Student: The target is a PRC-barrel domain-containing protein: MRNHMKTTFGQEILTRKVVDAAGDLLGHLADFSVDMDTGDIVAILVVTESGLDPNELPWPTTDGLLAIPVEEVATIGSVIELSS

The starting minibinder is: SINWRVVLVPAPLGDEITEEEYEEGERKAEEAESMSPEEQAERFRKTRREAIEKYAKENGISVEEVERLIKEYGDRLFKIFLVWED

Tutor: All the structures and outcomes we discuss are computed predictions, not laboratory measurements.

Student: What does Glu30Tyr do in the binder's first helix?

Tutor: Predicted binding is essentially unchanged. Neither side chain makes steady contact with the target, and the parent sequence, our best so far, stays.

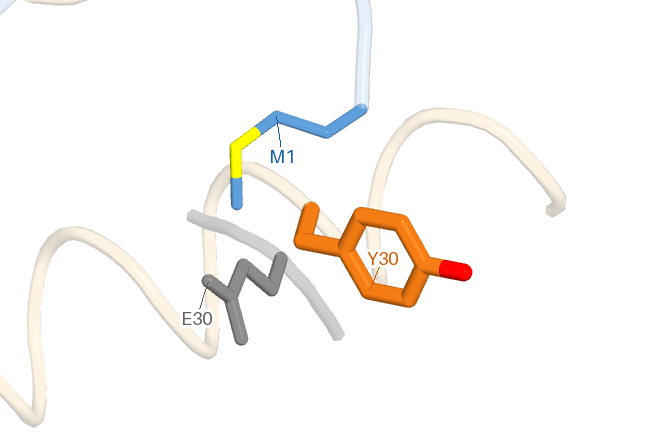
Glu30Tyr near target Met1, with the old side chain gray, the new one orange and target residues blue. In every panel, a dashed line is a polar contact in that particular model; the discussion ignores those that don't recur across predictions.

Student: And Asp75His, in a binder loop?

Tutor: Predicted binding is stronger, so this becomes the parent sequence. Aspartate had no lasting partner, whereas histidine hydrogen-bonds to target Asp31 and the Phe32 backbone and rests against Val34. Removing a negative charge near Asp31 may also help.

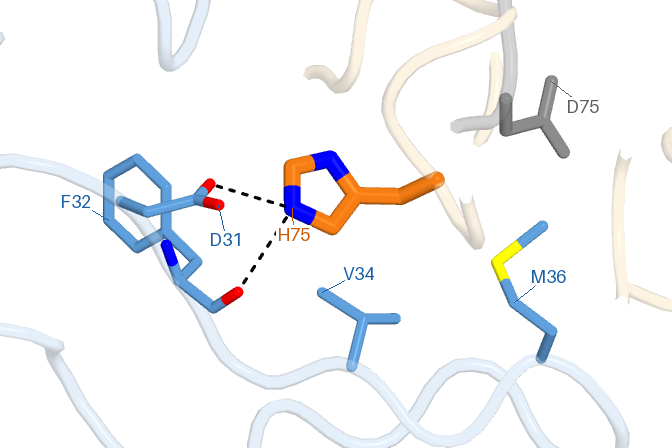
Asp75His with target Asp31, Phe32 and Val34, the old binder overlaid on the new pose.

Student: How about Glu26Arg in the first helix with Leu82Ile in the second strand?

Tutor: The pair weakens predicted binding and is dropped. Arginine loses glutamate's hydrogen bond to target Thr7. Isoleucine keeps the backbone pairing with target Thr8 but trades contact with Gly10 for Ile41. Either replacement could be responsible.

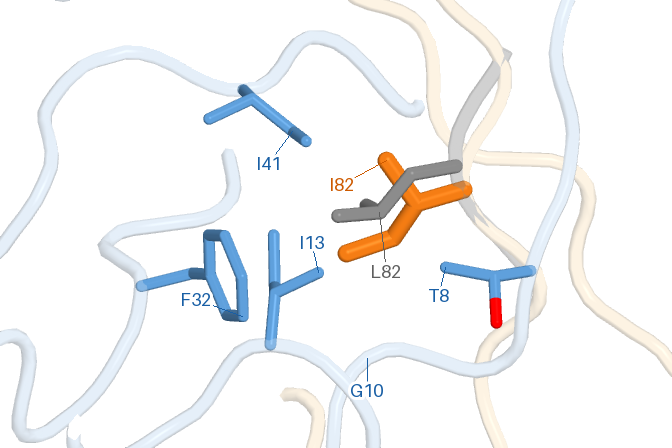
Leu82Ile among target Thr8, Gly10, Phe32 and Ile41.

Student: What happens with Phe44Val, in the second helix?

Tutor: Predicted binding is far weaker, and Phe44 stays. Its ring lies along the target loop from Met36 to Gly39, while valine reaches only Gly39. That broad nonpolar coverage appears to matter greatly.

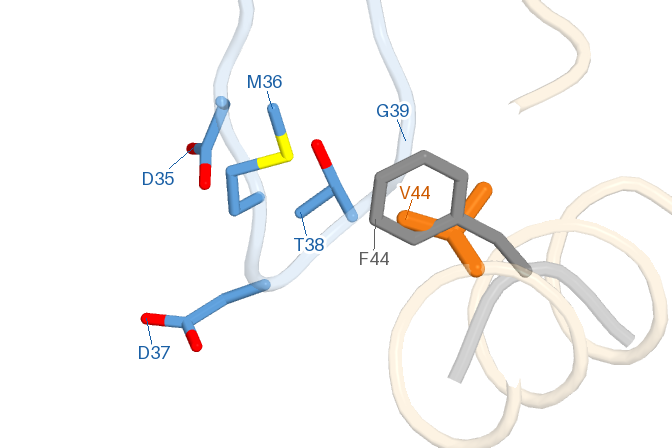
Phe44Val beside the target loop from Asp35 to Gly39.

Student: Suppose it is Phe44Gln, together with Arg45His?

Tutor: Again predicted binding is much weaker, so neither is kept. Glutamine also touches only target Gly39, and histidine loses arginine's hydrogen bond to the target's Asp37 backbone. This fits a need for the ring, though the two effects cannot be separated.

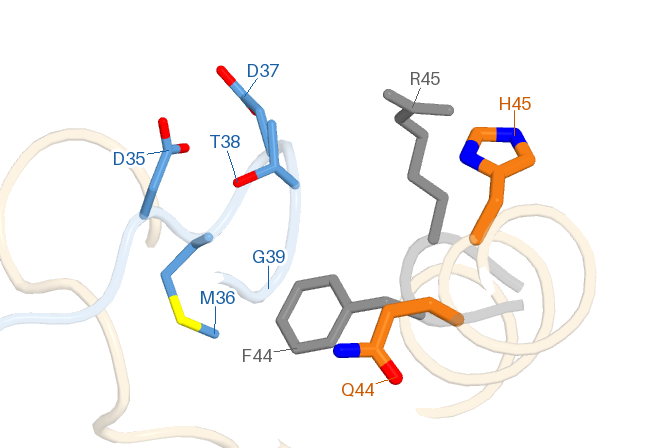
Phe44Gln and Arg45His beside target Met36, Asp37, Thr38 and Gly39.

Student: What about Ser1Val at the binder's tip, with Glu30Asp?

Tutor: Predicted binding hardly moves, and the parent sequence stands. Valine, like serine, only grazes target Glu71 and Val73. Asp30 gains a salt bridge to target Arg2, but the pair brings no net benefit.

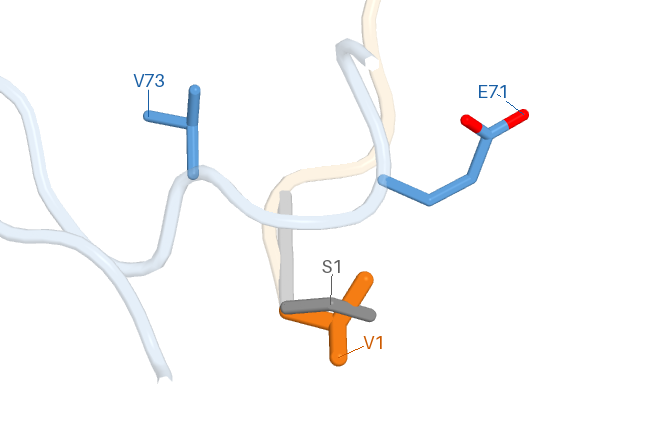
Ser1Val near target Glu71 and Val73.

Student: How does the loop replacement Arg76Leu fare?

Tutor: It gives weaker predicted binding, so arginine remains. Arg76 forms a salt bridge with target Asp31, which leucine merely brushes. A positive charge seems useful beside this acid.

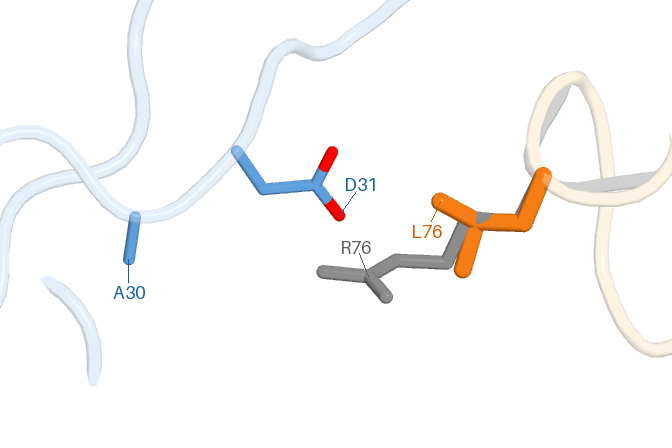
Arg76Leu beside target Ala30 and Asp31.

Student: And Leu82Phe by itself?

Tutor: Predicted binding comes out weaker, and leucine stays. Phenylalanine preserves the backbone pairing and the contacts with target Gly10 and Phe32, even adding packing against Thr8 and Ile41. Binder Glu26 stops packing against target Thr7, but the contacts do not clearly explain the result. Perhaps the ring fits less comfortably.

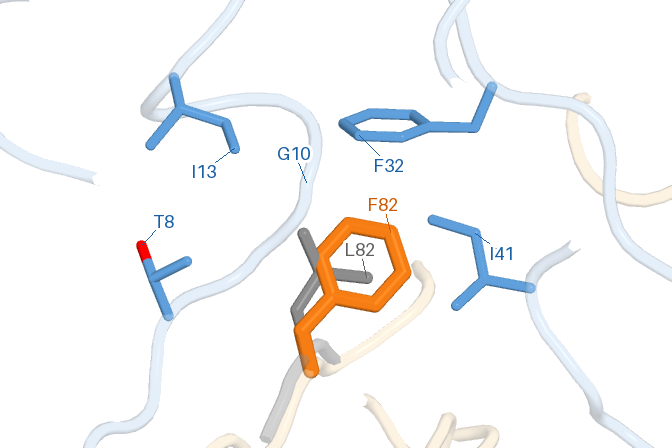
Leu82Phe among target Thr8, Gly10, Phe32 and Ile41.

Student: What if the second helix takes both Ala41Tyr and Arg48Tyr?

Tutor: Far weaker predicted binding rules that pair out. Tyr41 keeps alanine's contact with target Thr38 and adds a hydrogen bond to Asp40. Tyr48 leans on target Met36 but gives up arginine's hydrogen bond to its backbone, and binder Phe78 also loses Met36. Two bulky rings may sit poorly along this loop.

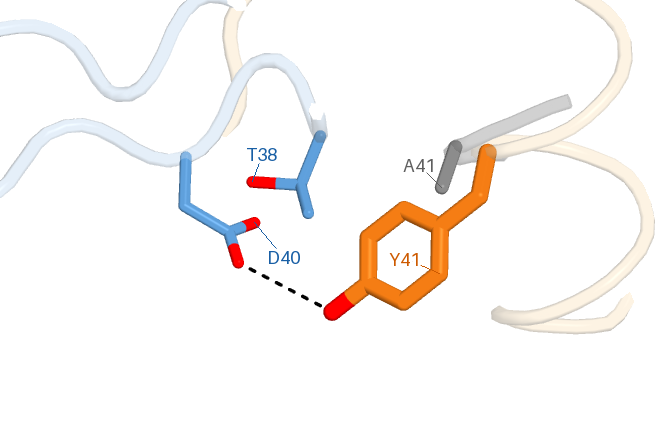
Ala41Tyr with target Thr38 and Asp40.

Student: Does Ile2Leu, in the opening loop, change anything when paired with Arg48Leu?

Tutor: Predicted binding stays about level, so we keep the parent sequence. Leu2 retains target Val73, Ala74 and Ile76 but loses Thr75. Leu48 swaps the hydrogen bond to target Met36 for nonpolar contact, suggesting that losing this bond does not alone explain the tyrosine trial.

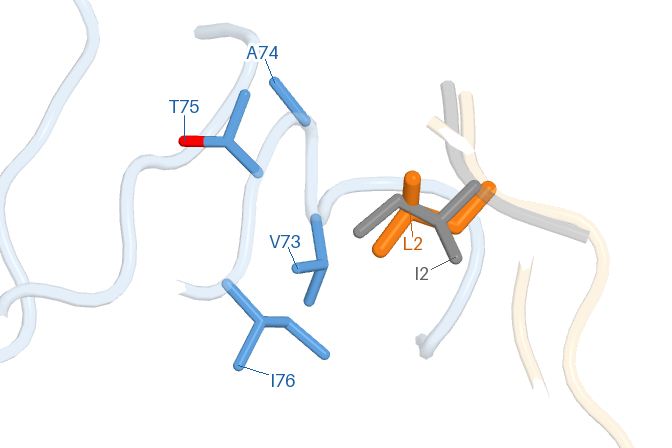
Ile2Leu along target Val73, Ala74, Thr75 and Ile76.

Student: What comes of Trp4Leu in that loop, with Val6Ile in the first strand?

Tutor: Together they strengthen predicted binding, and both enter the parent sequence. Leu4 keeps tryptophan's contacts with target Ile41, Val70 and Ile76 while giving up Phe32 and Val73. Ile6, like valine, sits against target Val34 and Ile41. These branched side chains may fit the hydrophobic patch better, but neither can be credited alone.

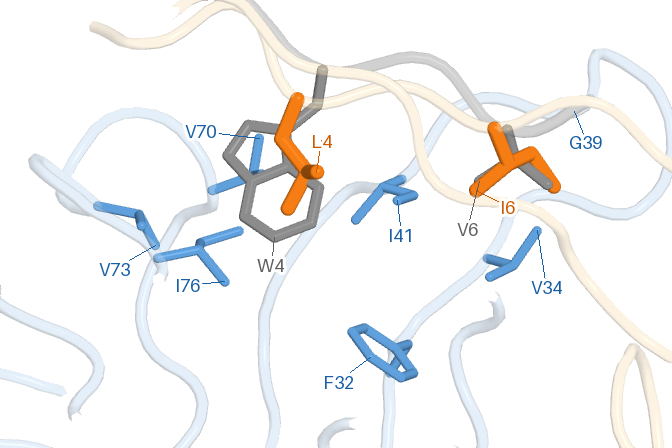
Trp4Leu and Val6Ile with target Val34, Ile41, Val70 and Ile76.

Student: And Ile2Gln with Ile70Trp, the latter in the third helix?

Tutor: Predicted binding is much weaker, and both are discarded. Gln2 hydrogen-bonds to the target's Ala74 backbone and touches Thr75, but loses hydrophobic contact with Ile76. Trp70 meets target Met36, as isoleucine did. The cause could be polarity at position 2, bulk at 70, or both.

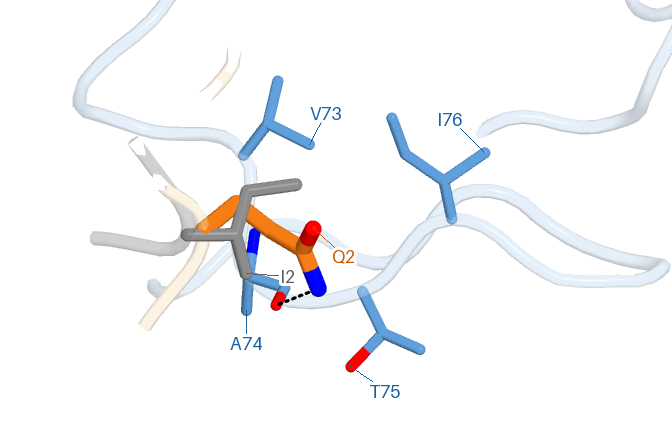
Ile2Gln along target Val73, Ala74, Thr75 and Ile76.

Student: How about Val9Ile in the first strand, plus Ala41Lys?

Tutor: This trial yields stronger predicted binding, and both carry forward. The partners are unchanged: target Phe9 for Ile9, and Thr38 for Lys41. Isoleucine may cover the ring more fully, and lysine may complement the target's nearby Asp37 and Asp40, although it forms no salt bridge. Their separate contributions are unknown.

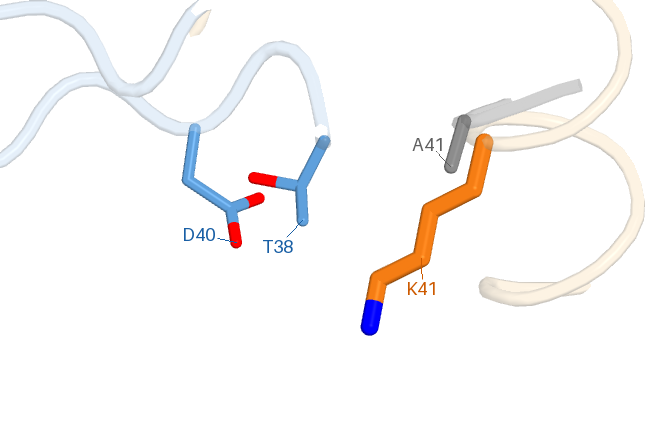
Ala41Lys near target Thr38 and Asp40.

Student: What does Leu4Met do?

Tutor: Predicted binding weakens, so Leu4 is retained. Methionine still meets target Ile41 and Val70 but loses Ile76, and new backbone hydrogen bonds from binder Ile2 and Ile6 do not compensate. Leucine's compact, branched shape probably suits this patch better than a flexible chain.

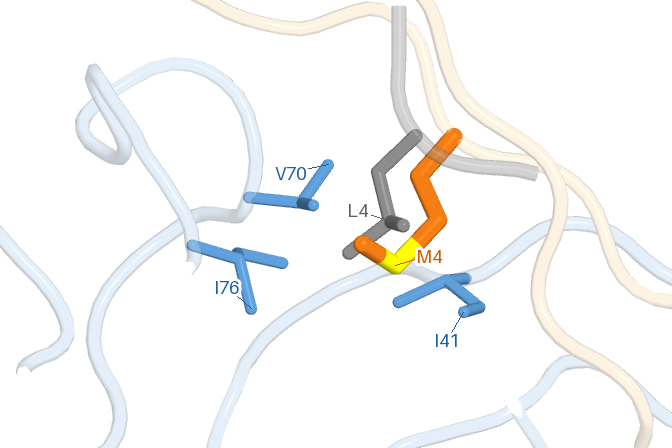
Leu4Met with target Ile41, Val70 and Ile76.

Student: And Ile70Val?

Tutor: There is no real change in predicted binding, and the parent sequence holds. The shorter valine scarcely reaches target Met36, so isoleucine's contact there seems to contribute little.

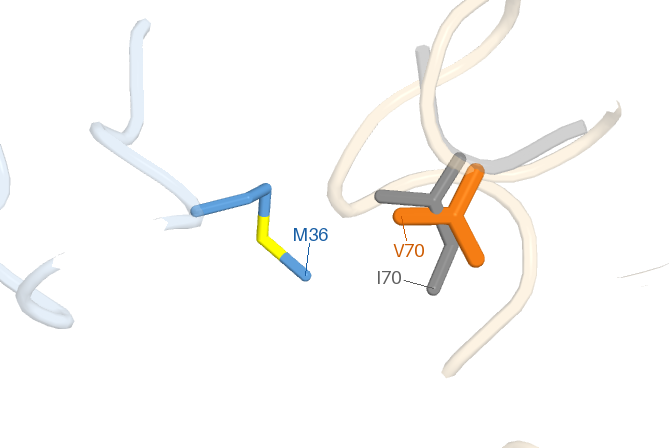
Ile70Val beside target Met36.

Student: What about Ile6Tyr with Glu33Leu in the first helix?

Tutor: They make predicted binding weaker and are set aside. Tyr6 keeps target Val34 and Ile41 and extends to Gly39 and Asp40, while binder Arg45 loses its hydrogen bond to the target's Asp37 backbone. Leu33 touches target Met5, as glutamate did. The ring may disturb the loop contacts, but it is not tested alone.

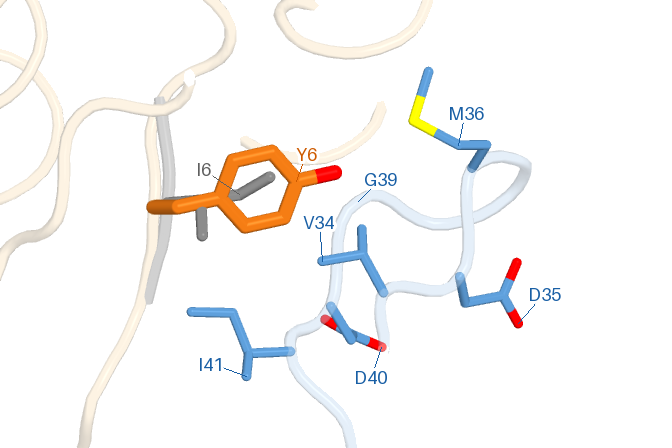
Ile6Tyr with target Val34, Gly39, Asp40 and Ile41.

Student: How do Phe44Tyr and Leu82Thr fare together?

Tutor: Predicted binding is far weaker, leaving the parent sequence in place. Tyr44 keeps the ring's contacts and adds a hydrogen bond to the target's Met36 backbone. Thr82 keeps the strand pairing and adds a hydrogen bond to the target's Thr8 backbone, but loses leucine's packing against Thr8, Gly10, Ile13 and Phe32. That loss is the likelier cause, though tyrosine may contribute.

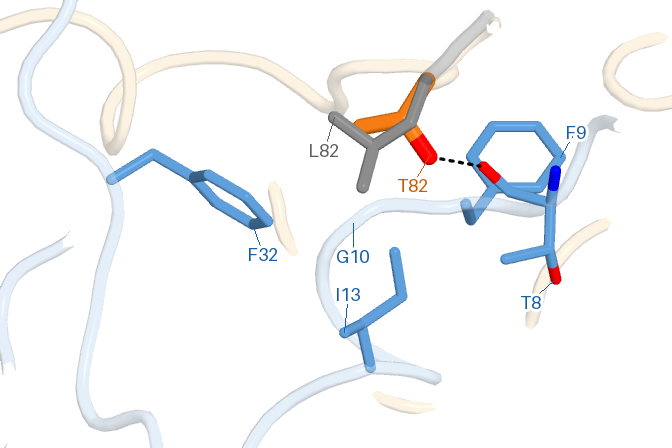
Leu82Thr among target Thr8, Gly10, Ile13 and Phe32.

Student: Which design is best overall?

Tutor: The one carrying Trp4Leu, Val6Ile, Val9Ile, Ala41Lys and Asp75His. Its predicted binding is far stronger than the starting design's, and its interface is modelled with confidence.

Its sequence is: SINLRIVLIPAPLGDEITEEEYEEGERKAEEAESMSPEEQKERFRKTRREAIEKYAKENGISVEEVERLIKEYGHRLFKIFLVWED

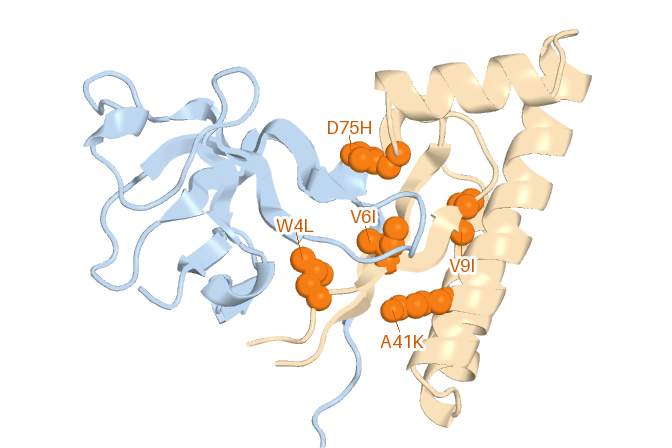
The final complex, with the target pale blue, the binder pale orange and side chains that differ from the start as orange spheres.

Student: So what does this target want from a binder?

Tutor: The predictions favor a binder strand whose residues 80, 82 and 84 pair with the backbone of target Gly10, Thr8 and Lys6. Leucine is preferred at 82, against target Ile13 and Phe32. Phenylalanine at 44 covers the target loop from Met36 to Gly39.

Branched hydrophobic residues at binder positions 2, 4 and 6 suit the patch around target Val34, Ile41, Val70 and Ile76. Near target Asp31, the predictions favor histidine at 75 for hydrogen bonding and arginine at 76 for charge. Ile9 against target Phe9 and Lys41 beside the acidic loop are favored as a pair, while binder positions 1, 30 and 70 tolerate some change.

They argue against shrinking Phe44, removing Arg76's charge, or using methionine at 4 or phenylalanine at 82. Combinations that put polar residues at 2 or 82, or large rings at 6, 41, 48 or 70, also fare poorly, even when they add hydrogen bonds.